A binder for this bacterial DUF1844 domain-containing protein has to fit a chemically mixed surface. The site's helices set leucine, isoleucine and methionine beside small glycine and alanine residues and polar serines and glutamines, with a proline-bearing loop alongside. Covering nonpolar groups releases water, but burying polar ones is costly unless they find new partners.

The target sequence is: MVEGKSNQESKVYTQTFLGLVQSIAAAGMAQLGKMANPVTGKVEKNLEQAQSSIAMLEMLKAKTKSNLDKNEETVLDTVLTNLRLNFVEEAKKSQEKPSKSEDTKKEPAKEKDAKSEQG

The starting design, a 69-residue minibinder, is: NKKMSKKELKKLQKKLFKKLKKVAKKVNPEAYEIAEFLEENAFNEENAILLAAFFIRYLEEQLKEQQQQ

In silico complex, binder last:
Amino acid sequence: MVEGKSNQESKVYTQTFLGLVQSIAAAGMAQLGKMANPVTGKVEKNLEQAQSSIAMLEMLKAKTKSNLDKNEETVLDTVLTNLRLNFVEEAKKSQEKPSKSEDTKKEPAKEKDAKSEQG
Amino acid sequence: NKKMSKKELKKLQKKLFKKLKKVAKKVNPEAYEIAEFLEENAFNEENAILLAAFFIRYLEEQLKEQQQQ
Repeated sequence: MVEGKSNQESKVYTQTFLGLVQSIAAAGMAQLGKMANPVTGKVEKNLEQAQSSIAMLEMLKAKTKSNLDKNEETVLDTVLTNLRLNFVEEAKKSQEKPSKSEDTKKEPAKEKDAKSEQG
Repeated sequence: NKKMSKKELKKLQKKLFKKLKKVAKKVNPEAYEIAEFLEENAFNEENAILLAAFFIRYLEEQLKEQQQQ
């Protein structure tokens, strides 16, 4: 049986891939306001960017199709499901709380050309 | 909460990916390949910055574990 000789390399690859998946998930959760941004130290929500994190995991799933072991596939699917559920939850909260978002600051004449009114 | 400009985000992204590749190189070849993949395939600056920051944290923890072994 010659298949066992690369078992140690497969474990390193698996651990590194899962580390990547975890890192993308953390970025998405930070963008959902579920943890602090490690660069700024602030908790901020940006649903558009959270979608980008989900899209990256979806791209990874598509590009690794048929190449993941069962554990890797399960972790990736679980992370995607969790992010998607949190995204829907936060998107719903944004629609239920029409408080003044930064896009409507009521001082629209400030720098509208430098920023857009959608803010 | 002041937003960073796109130019500031791009500079930060490059700085973080430079650090990411440096750390990944110390951990293992697969981590370095992933760092290069992320740099080439980042969808947008803000997402890439957060991803790089979290992956750097993960890899630094891995490096510490290797050195404690």

All structures and binding effects here are model predictions, so experiments might show something different.

At the start, the binder's second helix lays Ile34, Phe37 and Leu38 on a patch that includes target Leu20, Met59 and Leu60. Its third helix sets Leu50, Leu51, Phe54 and Phe55 along the target from Gly19 to Pro38. Each mutant is made from the best design so far and compared with it.

With Ile34→Arg, predicted binding goes down. Ile34, in the second helix, rests against target Thr16 and Leu20, whereas arginine finds no stable partner. The binder shifts, losing the hydrogen bonds from Asn28 to target Thr16 and from Asn44 to target Gln49. A long, charged side chain probably suits this largely nonpolar spot poorly, and isoleucine stays.

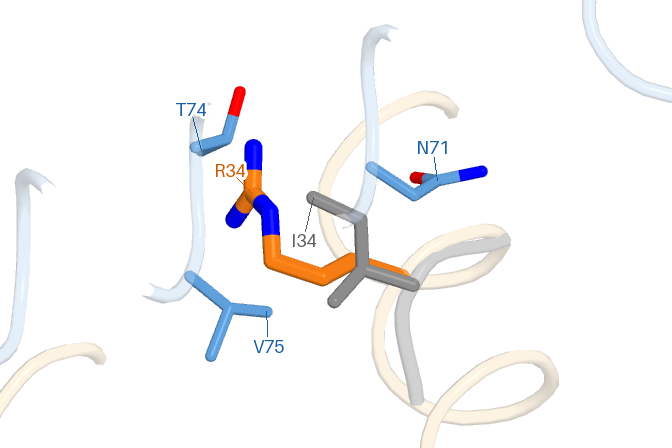
Ile34→Arg, with the old binder overlaid on the new pose, shows the old side chain in gray, the new in orange, and target Asn71, Thr74 and Val75 in blue. In every panel, a dashed line is a polar contact in that particular model; the text goes by what most predictions agree on, which may be fewer bonds.

Asn47→His is predicted to benefit binding. At this third-helix position, histidine keeps asparagine's hydrogen bond to target Ser53 and also lies against target Ser52 and Met56. The ring seems to add packing without sacrificing the polar interaction. His47 is carried forward.

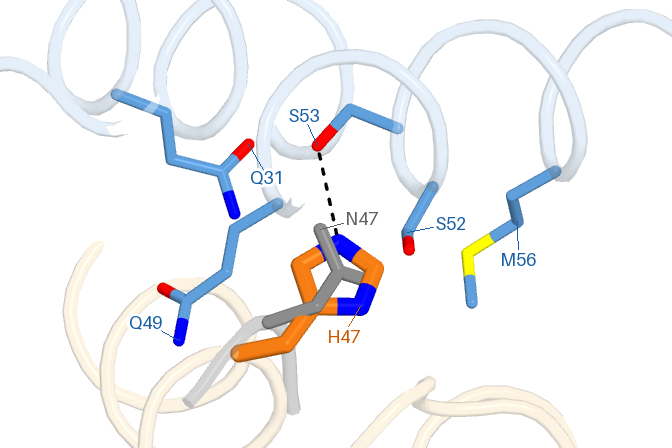
Asn47→His is shown with target Ser52, Ser53 and Met56.

The double mutant Glu46→Phe/Phe54→Trp is modelled as strongly destabilizing for binding. Previously, Glu46 hydrogen-bonds to target Gln49, and Phe54 nestles among target Ser23, Ala26, Ala27, Ala30, Met35 and Pro38. The mutant cannot be placed reliably on the target and is dropped. Tryptophan may overfill that space, though either substitution could be responsible.

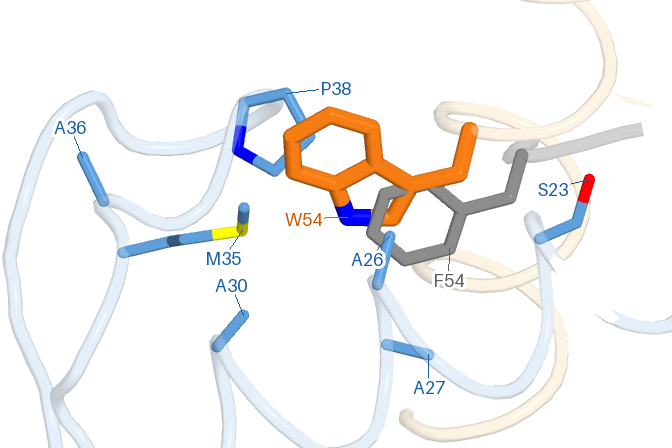
Phe54→Trp is shown with target Ser23, Ala27, Met35 and Pro38.

For Ala53→Met, the computed verdict is a loss. Both side chains reach from the third helix to target Pro38, so the longer one gains no partner, while the binder's Leu50 trades target Asn37 for Pro38. The extra bulk may disturb the fit against this loop. Alanine stays.

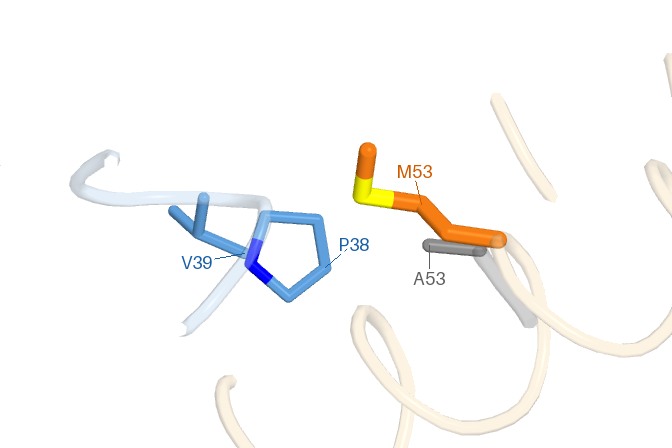
Ala53→Met is shown beside target Pro38 and Val39.

With Asn44→Gln/Leu50→Phe, predicted affinity falls sharply. Asn44, in the loop before the third helix, only grazes target Gln49, while Leu50 fits against target Ala27, Gln31 and Asn37. No dependable arrangement emerges for the mutant, so there are no new contacts to explain the loss. Neither substitution is kept.

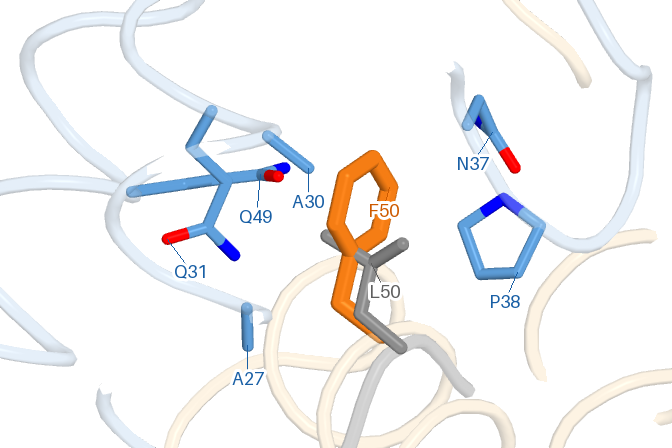
Leu50→Phe is shown with target Ala27, Gln31 and Asn37.

Modelled binding goes down with Glu30→Phe/Leu50→Trp. In the second helix, Glu30 touches target Val12 and Tyr13, whereas phenylalanine meets Tyr13, Thr16 and Phe17. Trp50 retains leucine's partners and adds target Ala30 and Pro38. The wider contacts do not account for the loss, a reminder that touching more need not mean fitting better. The pair is discarded.

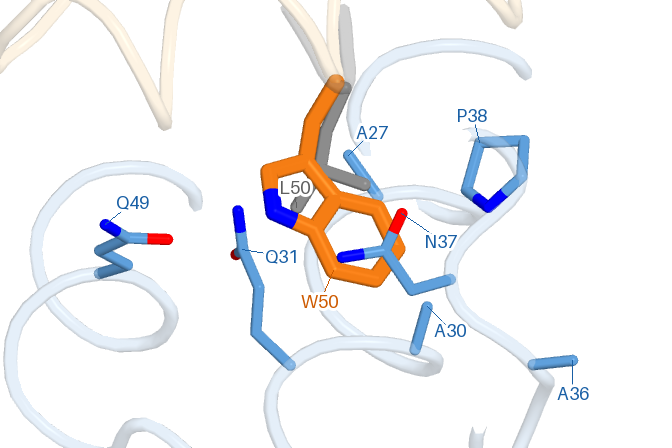
Leu50→Trp is shown with target Ala27, Ala30, Gln31, Asn37 and Pro38.

Asn28→Leu/Ala42→Lys is expected to be very detrimental to binding. Both positions lie in binder loops. Asn28 touches target Val12 and hydrogen-bonds to Thr16; leucine leans on target Gln15 and Thr16 without that bond. Ala42 brushes target Met56, while lysine finds no lasting contact. Elsewhere, Leu38 loses target Leu20 and Phe43 loses target Ser52, suggesting a broader disturbance. Neither substitution is retained.

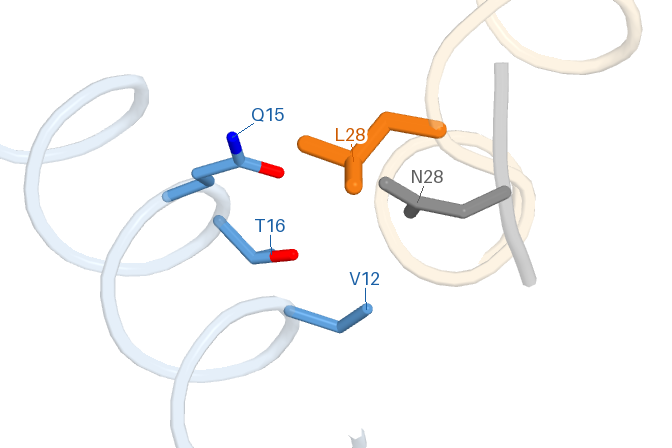
Asn28→Leu is shown with target Val12, Gln15 and Thr16.

The mutant Glu30→Pro/Tyr58→Phe is computed to stabilize binding. Pro30 keeps target Tyr13 and exchanges Val12 for Thr16. In the third helix, Phe58 gives up tyrosine's hydrogen bond to the backbone of target Gln15, stays on Gly19 and adds Thr16. Proline often suits the start of a helix, and a ring without a hydroxyl is cheaper to bury, but their contributions cannot be separated. Both join the best design so far.

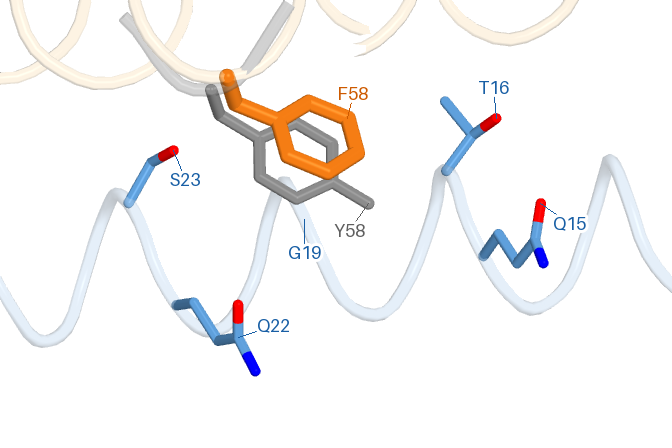
Tyr58→Phe is shown with target Gln15, Thr16 and Gly19.

For Leu51→Ile/Phe58→Tyr, the predicted verdict is a large loss. Ile51 touches target Ile24 and Met56 just as leucine does, while Tyr58 regains the bond to target Gln15 and leaves Thr16. Isoleucine branches near the backbone and is less favorable in a helix, which may contribute, but the contacts hardly explain so large a drop. Leu51 and Phe58 remain.

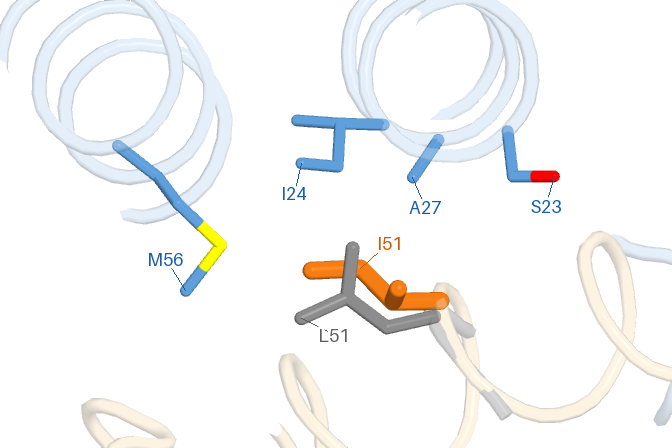
Leu51→Ile is shown with target Ile24 and Met56.

With His47→Val/Phe55→Trp, modelled affinity falls steeply. Valine touches target Gln49 but loses histidine's bond to Ser53 and its packing against Ser52 and Met56. Trp55 keeps phenylalanine's contacts with target Gly19, Leu20 and Ser23 and adds a backbone hydrogen bond to Ser23. Losing histidine, crowding from the larger ring, or both could be at fault. The mutant is set aside.

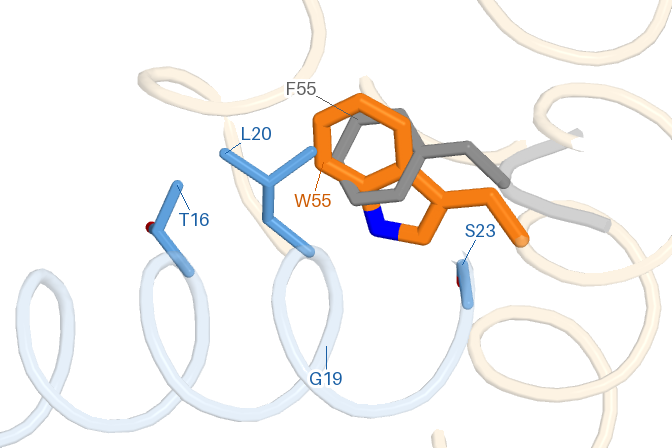
Phe55→Trp is shown with target Gly19, Leu20 and Ser23.

Predicted binding goes far down with Leu50→Gly/Phe54→Tyr. Glycine gives up leucine's contacts with target Gln31, Asn37 and Pro38 and scarcely reaches Ala27. Tyr54 keeps most of phenylalanine's neighbors and gains hydrogen bonds involving target Ser23 and the backbone of Ala36. Glycine may leave a gap and loosen the helix, though the added hydroxyl could also carry a cost. Neither is kept.

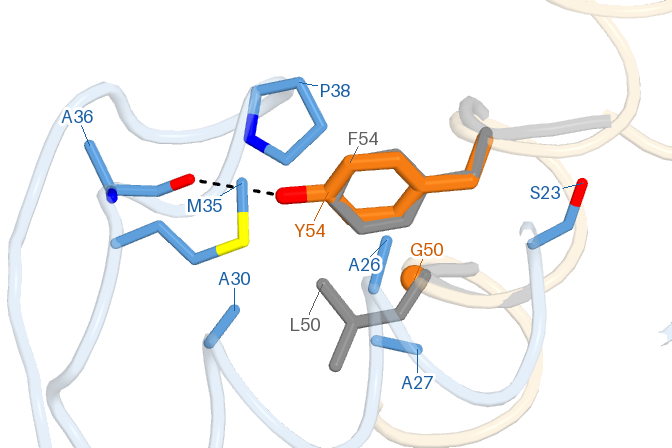
Leu50→Gly/Phe54→Tyr is shown with target Ser23, Ala27, Ala36 and Pro38.

Leu51→Ala is predicted to be detrimental to binding. Leucine spans target Ile24 and Met56, whereas alanine reaches only Ile24, and contacts along the binder's second helix rearrange. Since alanine is comfortable in helices, lost nonpolar packing is the likelier cause. Leucine stays.

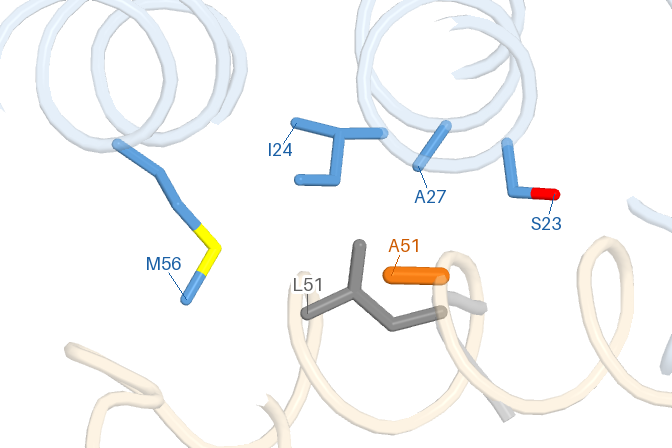
Leu51→Ala is shown with target Ile24, Ala27 and Met56.

The mutant Glu46→Asp is modelled as neutral for binding. Glutamate, early in the third helix, hydrogen-bonds to target Gln49, which the shorter aspartate hardly reaches. That bond appears to be worth little, perhaps because water can replace it. Glu46 is retained.

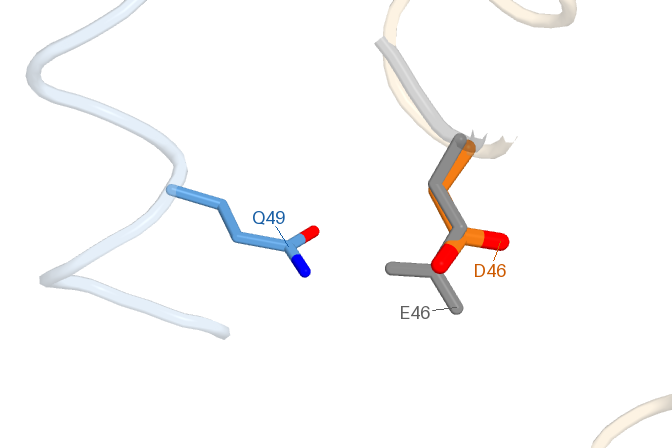
Glu46→Asp is shown beside target Gln49.

For Asn28→Ser/Ile34→Ala, the computed verdict is a gain. Serine loses the hydrogen bond to target Thr16 and only skims it and Val12, while Ala34 keeps target Leu20 but leaves Thr16. New packing appears elsewhere: Leu38 with target Ile24, Asn41 with target Met59, and Glu46 with target Gln49. Smaller side chains may let the binder settle more closely, although neither can be credited alone. Both are carried forward.

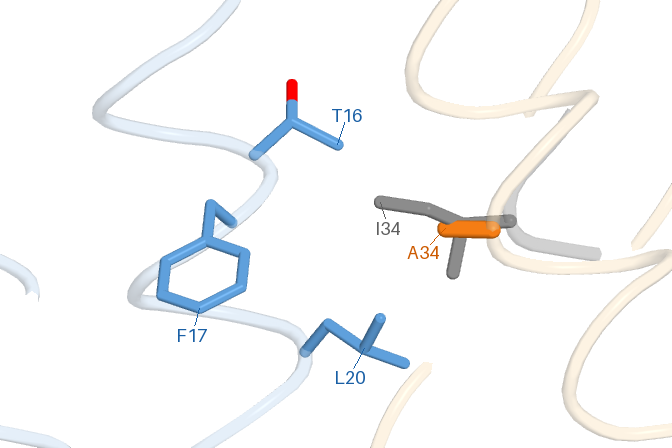
Ile34→Ala is shown with target Thr16, Phe17 and Leu20.

With the reversion His47→Asn, predicted affinity falls. Asparagine still bonds to target Ser53, but loses the hydrogen bond that histidine now makes to target Ser52, along with its packing against Ser52 and Met56. This supports the idea that the ring supplies more than a polar partner for target Ser53. His47 stays.

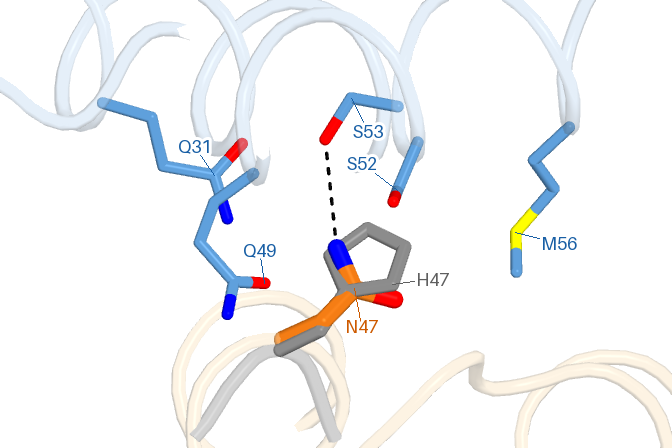
His47→Asn is shown with target Ser52, Ser53 and Met56.

Computed binding drops a long way with Ala42→Trp/Ile49→Phe. Trp42 makes only glancing contact with target Met56, as alanine does, and Phe49 in the third helix meets target Val39, as isoleucine does. Meanwhile, His47 loses its bond to target Ser52 and Leu51 loses target Ala27. The added bulk finds no new partner and may unsettle its neighbors, so the pair is dropped.

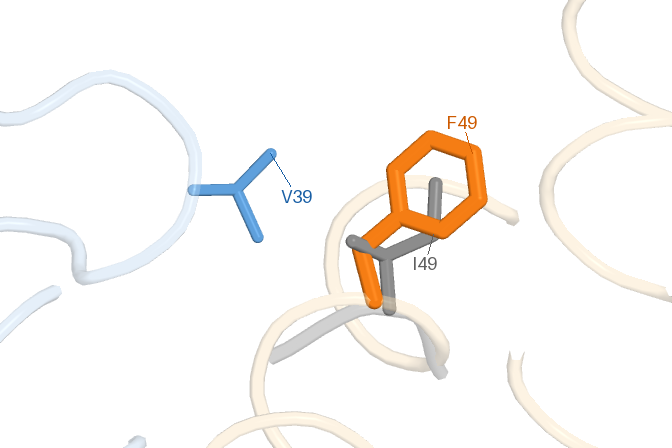
Ile49→Phe is shown beside target Val39.

Glu46→Gln is expected to be neutral for binding. Glutamate both bonds to and lies against target Gln49, while glutamine makes only marginal contact. Together with the aspartate result, this suggests that neither the bond nor the negative charge matters much. Glu46 remains.

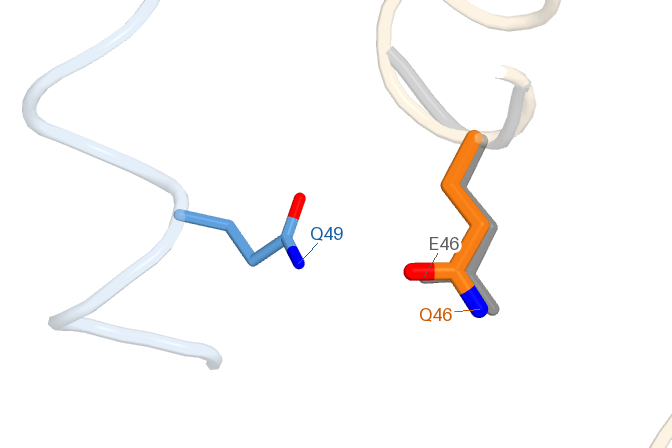
Glu46→Gln is shown beside target Gln49.

The mutant Leu51→Asn is predicted to destabilize binding. Leucine now sits against target Ile24, Ala27 and Met56, whereas asparagine merely brushes these and Ser23. A polar amide is probably a poor match for that hydrophobic patch and, like alanine, fails to fill it. Leucine is kept.

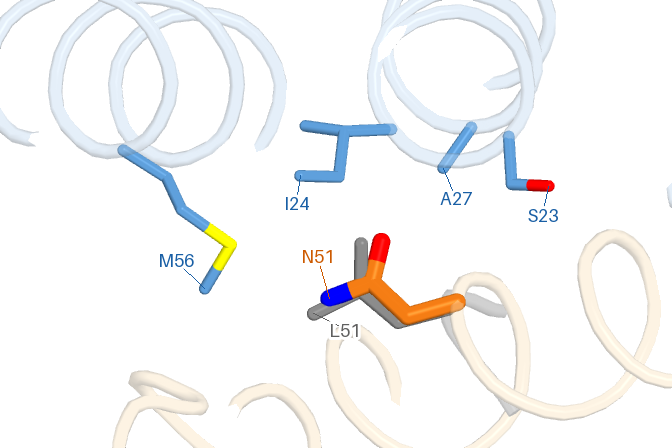
Leu51→Asn is shown with target Ser23, Ile24, Ala27 and Met56.

With His47→Gln/Phe58→Tyr, modelled affinity falls. Glutamine preserves the hydrogen bonds to target Ser52 and Ser53 but loses Met56. Tyrosine stays over target Gly19 and again bonds to the backbone of Gln15. The missing methionine contact or the restored hydroxyl could explain the loss, and neither substitution is adopted.

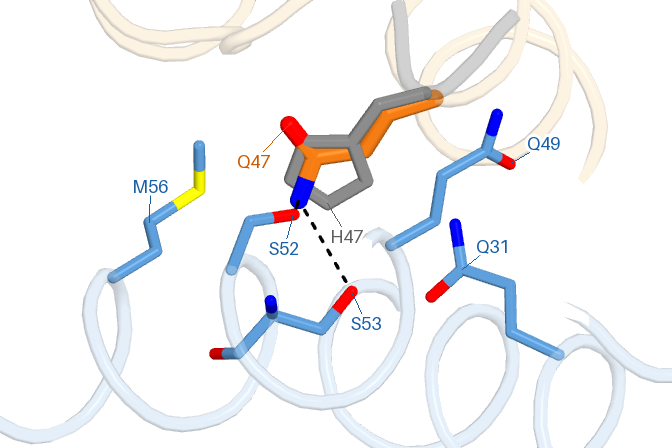
His47→Gln is shown with target Ser52, Ser53 and Met56.

The best design overall carries Asn28→Ser/Glu30→Pro/Ile34→Ala/Asn47→His/Tyr58→Phe. It is predicted to bind far better than the starting design, with a confidently modelled interface.

Its sequence is: NKKMSKKELKKLQKKLFKKLKKVAKKVSPPAYEAAEFLEENAFNEEHAILLAAFFIRFLEEQLKEQQQQ

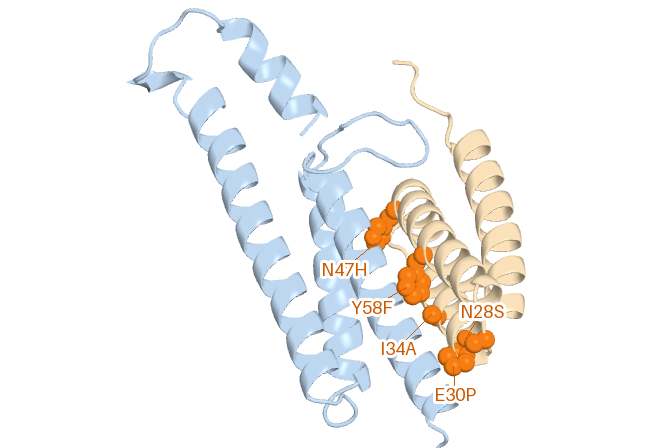
The whole final complex shows the target in pale blue and the binder in pale orange, with side chains that differ from the start as orange spheres.

Against this target, the predictions favor a nonpolar face on the binder's third helix: Leu50 and Phe54 between target Ala27 and the nearby loop, Leu51 across target Ile24 and Met56, and Phe55 over target Gly19 and Leu20. At binder position 47 they favor histidine, which combines hydrogen bonds to the target's serines with packing against its Met56. The second helix adds Phe37 near target Met59 and Leu60, and Leu38 on target Leu20 and Ile24. Pro30 with Phe58, and the small Ser28 with Ala34, are favored as pairs, while position 46 accepts glutamate, aspartate or glutamine.

The predictions argue against arginine at binder position 34, methionine at 53, and a small or polar side chain at 51. Mutants with larger aromatic side chains at 42, 49, 50, 54 or 55 also fare poorly, although each carries a second substitution. Extra bulk or an extra hydrogen bond is no guarantee of better predicted binding, and is best avoided where it disturbs the existing packing.